The target is a lipocalin from Maritimibacter, with this sequence: MKRLFILAFALVLASCASKPAGYRDASVPMQAVVGFQPELAARLWDEVAAIGRQPGGQWLMVLSGGAVLNVTAPGITGQMSPMGPGRLSLNGREVRVLWVDTAYRTLVLAAVDGTFATVLNDGPDLPADRAQVVREILDWNGFDLNQLR

The starting design is a 68-residue minibinder: DLDGDEITPEDKFMYDNLKEIQPELSERFLEYLEEKGLAKGKKQFLKNFKRLLPEHFHEFMKEYRRAQ

Here is the predicted structure of the unmutated complex.
Amino acid sequence: MKRLFILAFALVLASCASKPAGYRDASVPMQAVVGFQPELAARLWDEVAAIGRQPGGQWLMVLSGGAVLNVTAPGITGQMSPMGPGRLSLNGREVRVLWVDTAYRTLVLAAVDGTFATVLNDGPDLPADRAQVVREILDWNGFDLNQLR
Amino acid sequence: DLDGDEITPEDKFMYDNLKEIQPELSERFLEYLEEKGLAKGKKQFLKNFKRLLPEHFHEFMKEYRRAQ
């Protein structure tokens, strides 16, 4: 039992250690929107673009106590809990709000470890002006735009 | 436009005032704009700052108006 558990643990660690970690330049500081208000983000979002994951699905965010957002999205079910202004913990991973427009119609969220970024929009069609901003914000924060789907 | 890519005196003035209010962000953003060829003149700098960093632009304009 213990020997078998140790072997399984070692195999998982070896697999993780052999893969590239992410899609961003870790030498670039990652920002967080200081004035992020979780209650304004509590809605159904269309994932209109992404890095490190397949877009085209939806993210449901439901506000609960303590400014926590319960998240349901393709491959993700968990809570986004505040770690500081614009900094959230999602299933043990720090994610940051990189940009949100003043009307909370478009939200850019990204993992600090660089493994994904997502562009969430109120509706399936992202207007061209906000599309340009989100590309520039991802670039400013060190993400590889060639990976944006 | 490589022969005109230096920061203008207006851009430097705006940069210096941003350094007082948000020094780390301002330095990084100006370097980013210089790298992209987008730090040409006060108008272009403010346009990009407003588009990409609207919260920080709002705080800067409040401070800038008080200083006028």

The site combines a target helix bearing V133, E136, I137, D139 and W140, a strand bearing W99 and V100, and loops that include P29 to G35 and T102. Below, target residues are always marked as such, and all others are the binder's. Every structure and outcome here is computed, not measured.

## Variant 1: L53F/H58E

L53 only grazes target Q31 and W140, and H58 has no steady contact. Does L53F/H58E improve recognition of the target over the starting design?

Prediction: Yes, greatly, and this becomes the working design. F53 and L25 now rest against target W140, while R51 and E55 gain hydrogen bonds to target W99 and V34, respectively. E58 has no steady partner, which suggests that the aromatic ring matters more, though neither mutation is tested alone.

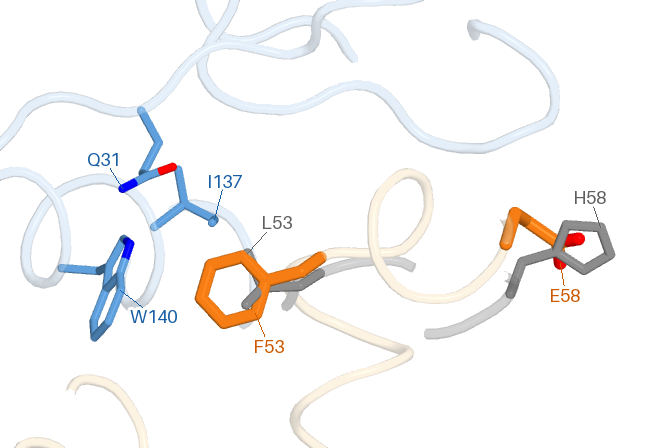
L53F/H58E near target Q31, I137 and W140, with old side chains gray, new ones orange and target residues blue. These views use one predicted model apiece and draw its polar contacts as dashes; the description keeps to bonds found in a majority of the models.

## Variant 2: R51A/E55R

R51 forms a salt bridge with target E136, and E55 hydrogen-bonds to the backbone of target V34 and G35. Does R51A/E55R weaken or strengthen the association?

Prediction: It weakens it, and the working design stands. A51 keeps its backbone bond to target W99, and R55 lies against target V33, V34 and V100. The salt bridge and E55's hydrogen bonds are gone, and either loss could be responsible.

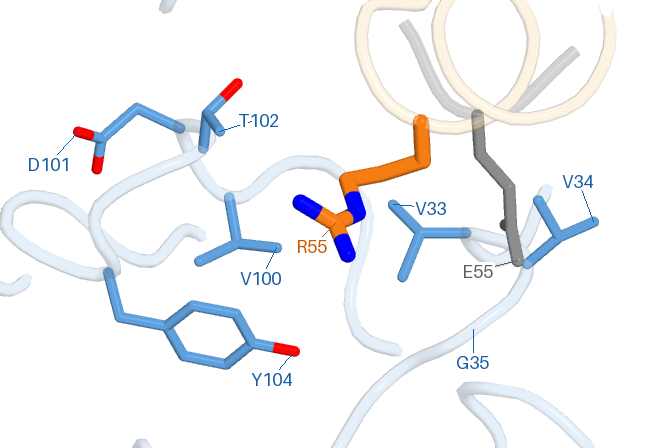
E55R among target V33, V34, G35 and V100.

## Variant 3: L52Y

L52 nestles against target V133, E136 and I137. Is L52Y a stronger binder, a weaker one, or no different?

Prediction: Much weaker, with no reliable placement on the target. This largely aliphatic patch probably suits leucine better than a bulky ring with a polar tip.

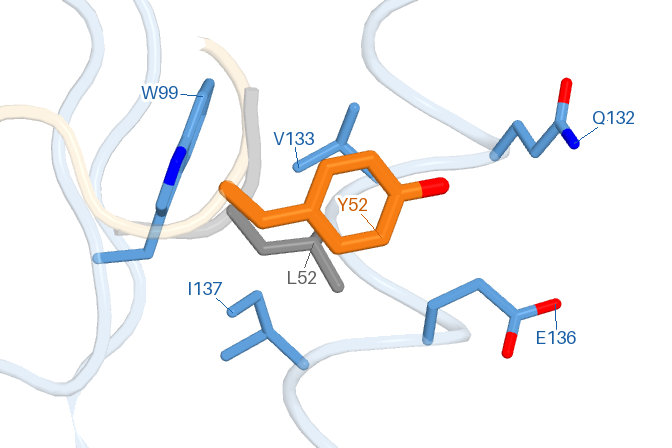
L52Y beside target V133, E136 and I137.

## Variant 4: Y32N/R51Q/L52T

Y32 hydrogen-bonds to target D139 and touches target W140, while R51 and L52 both meet target V133 and E136. Does Y32N/R51Q/L52T outperform the working design?

Prediction: No, it falls far short, and its bound position is uncertain. Removing a ring, a charge and a hydrophobic side chain together plausibly leaves too little to hold the target helix.

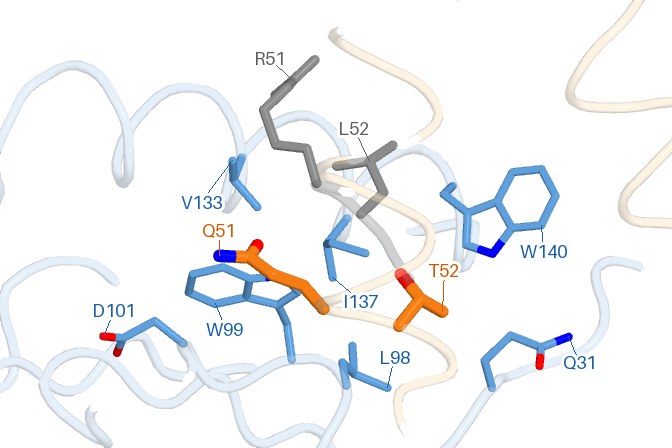
R51Q/L52T laid onto the earlier design's pose, near target W99, V133, I137 and W140.

## Variant 5: I21Y

I21, in the binder's first helix, makes no lasting contact with the target. Would I21Y tighten or loosen the grip?

Prediction: Tighten it, so the mutation is kept. Y21 has no steady contact either, although F53 now settles against target Q31. Any effect appears to be indirect.

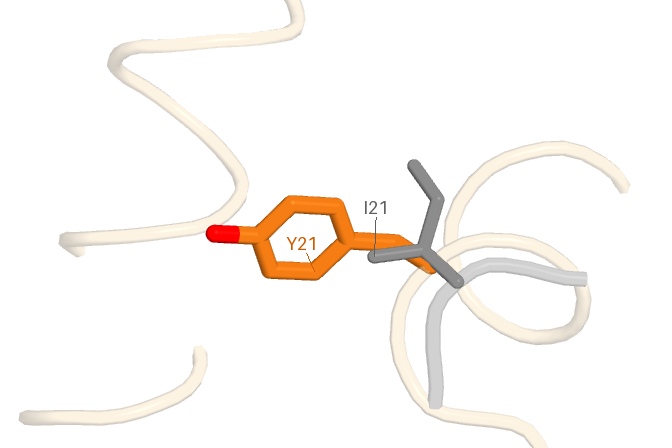
I21Y, with no target residue near enough to draw.

## Variant 6: E55L

E55 lies against target V33 and V34 and bonds to that loop's backbone. Does E55L improve recognition?

Prediction: No, recognition worsens sharply, and no dependable pose emerges. Leucine's side chain cannot accept hydrogen bonds, which this working design may rely on.

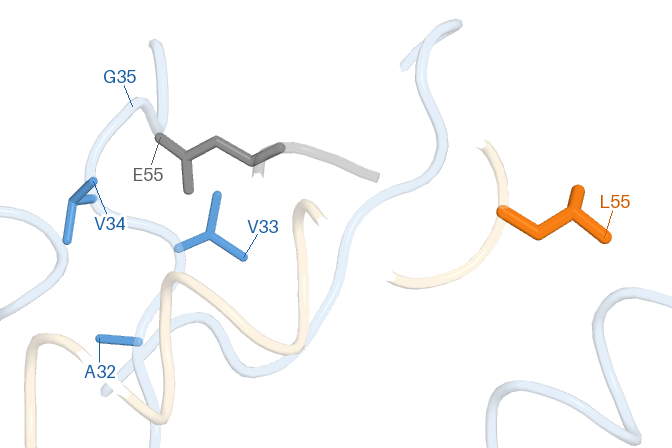
E55L laid onto the earlier design's pose, beside target V33, V34 and G35.

## Variant 7: Y32R/H56I

Y32 engages target D139 and W140, while H56 just brushes target Q31. Does Y32R/H56I weaken or strengthen the association?

Prediction: It weakens it greatly, leaving the binder without a clear placement. Arginine might seem suited to the acidic target D139, but losing the aromatic ring may cost more. H56I could also contribute.

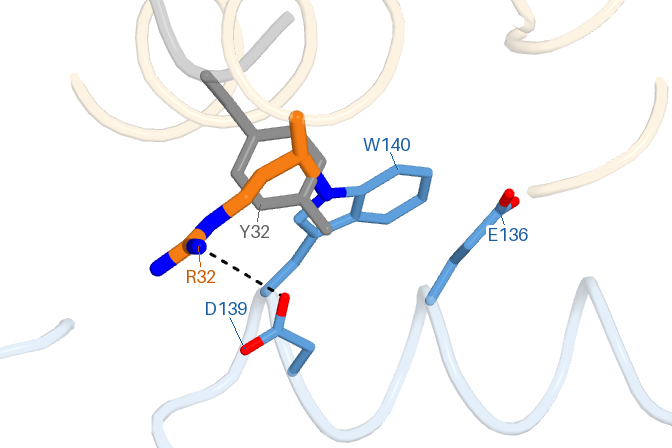
Y32R beside target E136, D139 and W140.

## Variant 8: F29W/E55F/H56N

F29 leans on target W140, E55 bonds to target V34 and G35, and H56 skims target Q31. Is F29W/E55F/H56N stronger, weaker or unchanged as a binder?

Prediction: Weaker. W29 still meets target W140, F55 touches target V33, V100 and T102, and N56 has no steady partner. The new packing may not repay the lost hydrogen bonds, but the three effects cannot be separated.

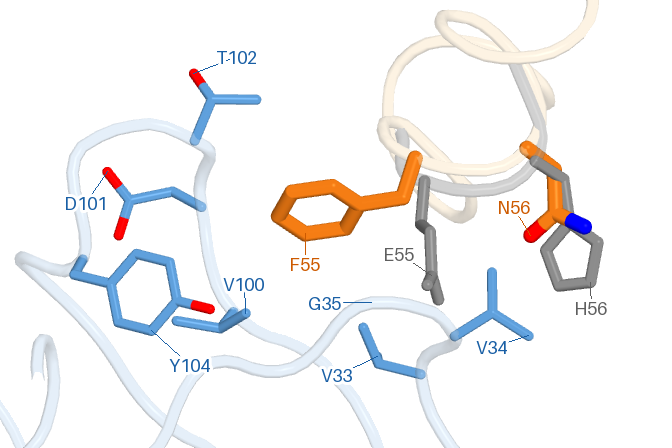
E55F/H56N near target V33, V34, V100 and T102.

## Variant 9: P54A

P54, at the start of the binder's fourth helix, makes only glancing contact with target W99 and V100. Is it fair to say that P54A outperforms the working design?

Prediction: No, it does far worse and finds no convincing pose. Such light contacts do not explain the drop. Proline's rigidity may help position its neighbors.

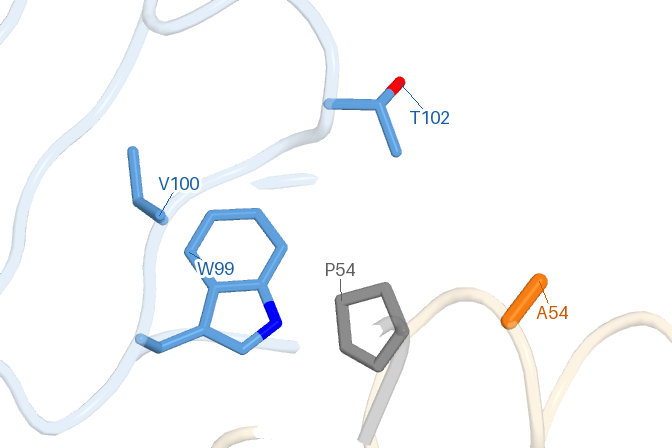
P54A laid onto the earlier design's pose, near target W99, V100 and T102.

## Variant 10: D11E/Y32W

D11 has no steady contact, while Y32 bonds to target D139 and rests on target W140. Would D11E/Y32W tighten or loosen the grip?

Prediction: Tighten it, and both mutations carry forward. W32 keeps both interactions and adds packing against target E136, while E11 stays unengaged. A broader ring that still donates a hydrogen bond is the likely reason, though it is not isolated.

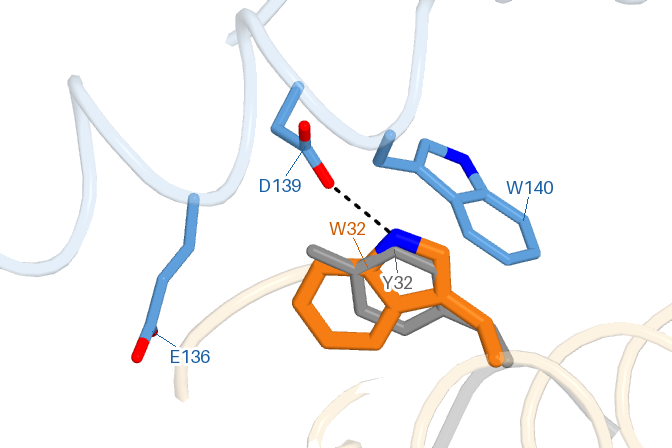
Y32W beside target E136, D139 and W140.

## Variant 11: E55L

In the updated working design, E55 still bonds to the backbone of target V34 and G35. Does E55L improve recognition here?

Prediction: No, recognition is again far worse, with no trustworthy pose. D11E/Y32W apparently does not make up for the missing hydrogen bonds.

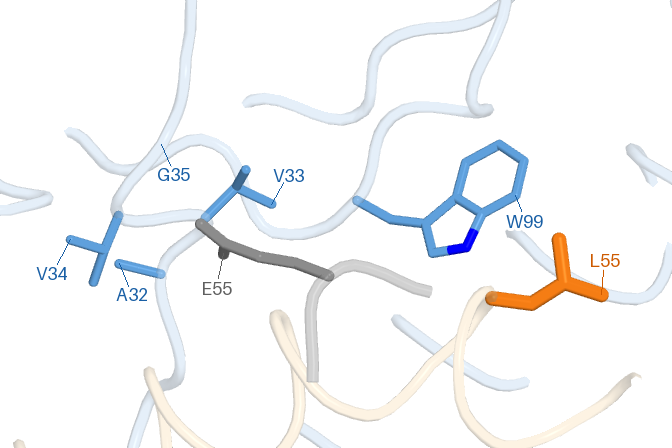
E55L laid onto the earlier design's pose, near target V33, V34, G35 and W99.

## Variant 12: Q22Y/E55L/E63W

Q22, in a loop, and E63, in the fourth helix, lack steady contacts, while E55 holds target V34 and G35. Does Q22Y/E55L/E63W weaken or strengthen the association?

Prediction: It strengthens it, and all three mutations join the working design. L55 fits against target V33, V34 and V100, and H56 gains contact with the first two. Y22 only grazes target V34, and W63 has no steady partner. Leucine suits a valine patch, yet it fails twice alone, so it seems to need one or both companions. Their contacts do not show why.

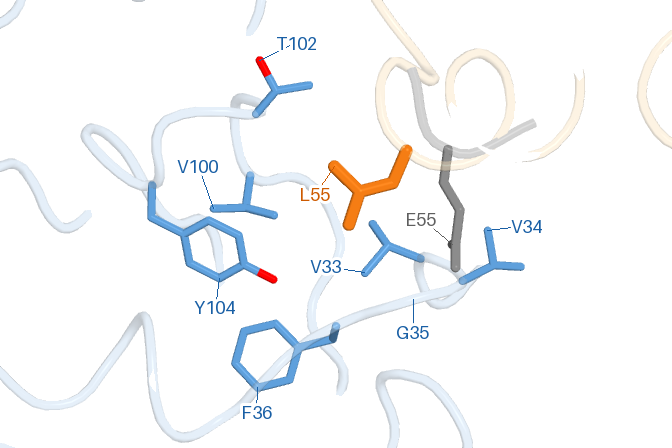
E55L among target V33, V34, G35 and V100.

## Variant 13: K36R/L55E

K36 forms a salt bridge with target D139, and L55 covers the target's valine patch. Where does K36R/L55E belong: stronger binder, weaker binder or no change?

Prediction: Weaker binder. R36 keeps the bridge and E55 regains its bonds to the loop, but R28 and W32 lose hydrogen bonds to target P29 and D139, respectively. Either mutation might shift the fit.

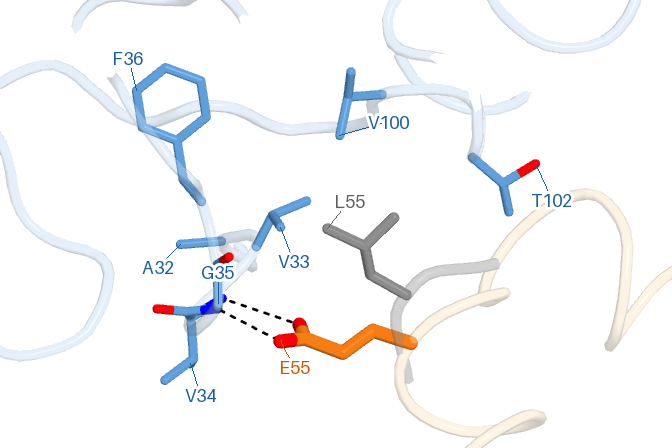
L55E beside target V33, V34, G35 and V100.

## Variant 14: E58K

E58 by now rests against target T102. Does E58K outperform the working design?

Prediction: No, it underperforms badly and cannot be placed with confidence. Reversing the charge may upset local electrostatics, although E58 shows no salt bridge to the target that would explain this.

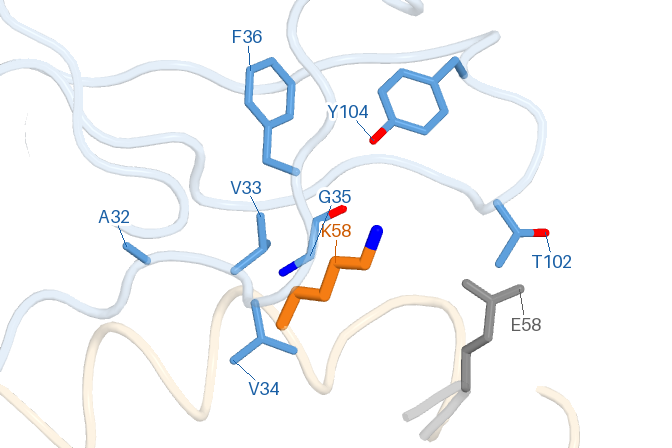
E58K laid onto the earlier design's pose, near target V34, T102 and Y104.

## Variant 15: L25P/F29Y/L55M

L25 and F29 both press on target W140, and L55 sits on the target's valines. Would L25P/F29Y/L55M tighten or loosen the grip?

Prediction: Loosen it greatly. Y29 and M55 preserve their predecessors' contacts, but P25 hardly reaches target W140, and R28 loses its bond to target P29. Proline may distort the binder's second helix, though the other mutations could share the blame.

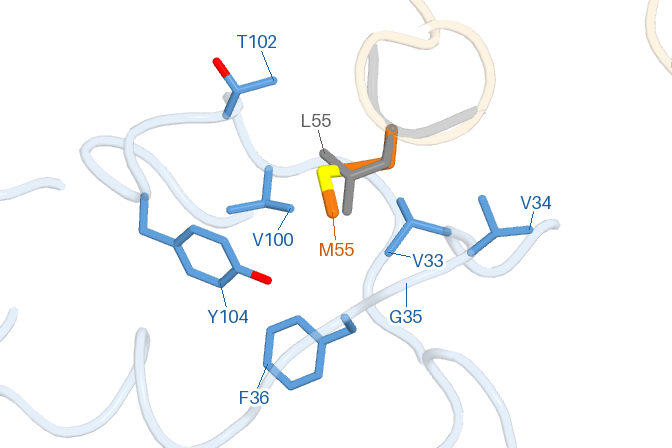
L55M among target V33, V34, G35 and V100.

## Variant 16: Y22F/L55K

Y22 brushes target V34, and L55 touches target V33, V34 and V100. Does Y22F/L55K improve recognition?

Prediction: No, recognition is about the same, and the working design stays. F22 has no steady contact, while K55 keeps the valine contacts and bonds to the backbone of target G35. Lysine's long hydrocarbon stem probably stands in for leucine.

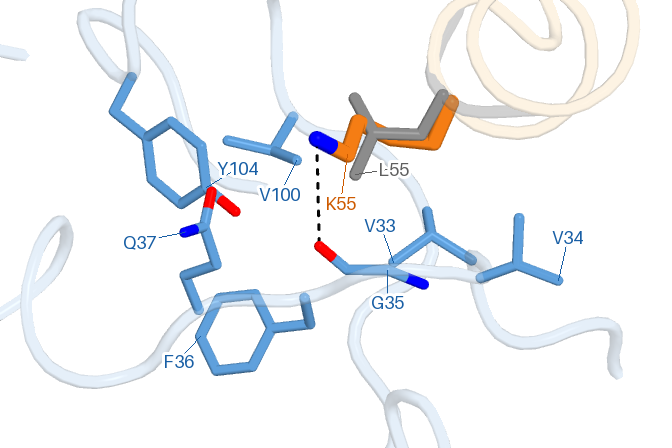
L55K beside target V33, V34, G35 and V100.

## What this target wants

The best design is variant 12, which carries D11E/I21Y/Q22Y/Y32W/L53F/E55L/H58E/E63W. It is predicted to bind far better than the start, through a confidently modelled interface.

Its sequence is: DLDGDEITPEEKFMYDNLKEYYPELSERFLEWLEEKGLAKGKKQFLKNFKRLFPLHFEEFMKWYRRAQ

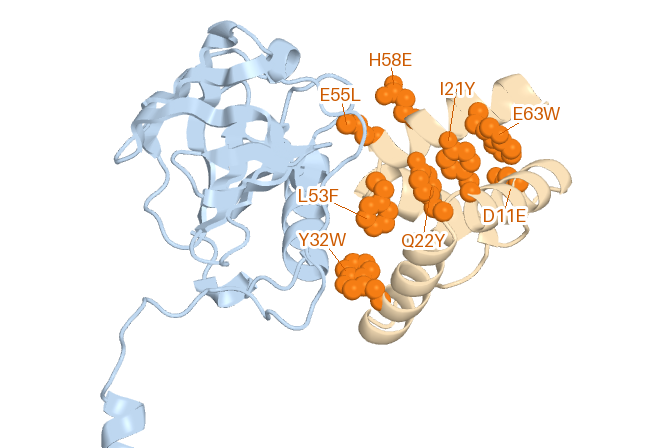
The final complex, with the target pale blue, the binder pale orange and side chains changed from the start as orange spheres.

The predictions favor surrounding target W140 with nonpolar surface, supplied by L25, F29, W32, F53 and the stem of R28. Position 32 appears to want an aromatic hydrogen-bond donor for target D139, and position 52 a leucine against target V133 and I137. Positive side chains at 36 and 51 pair with target D139 and E136, respectively.

At the target's valine patch, the preference depends on context. Glutamate is favored at position 55 until Q22Y/E63W arrives, after which leucine serves, as does lysine alongside Y22F. Single mutations also support proline at 54, glutamate at 58 and tyrosine at 21, despite their light or absent contacts.

The predictions argue against tyrosine at 52, alanine at 54, lysine at 58 and leucine at 55 without its companions. Less directly, they discourage removing the ring at 32 or the charge at 51, and placing proline at 25.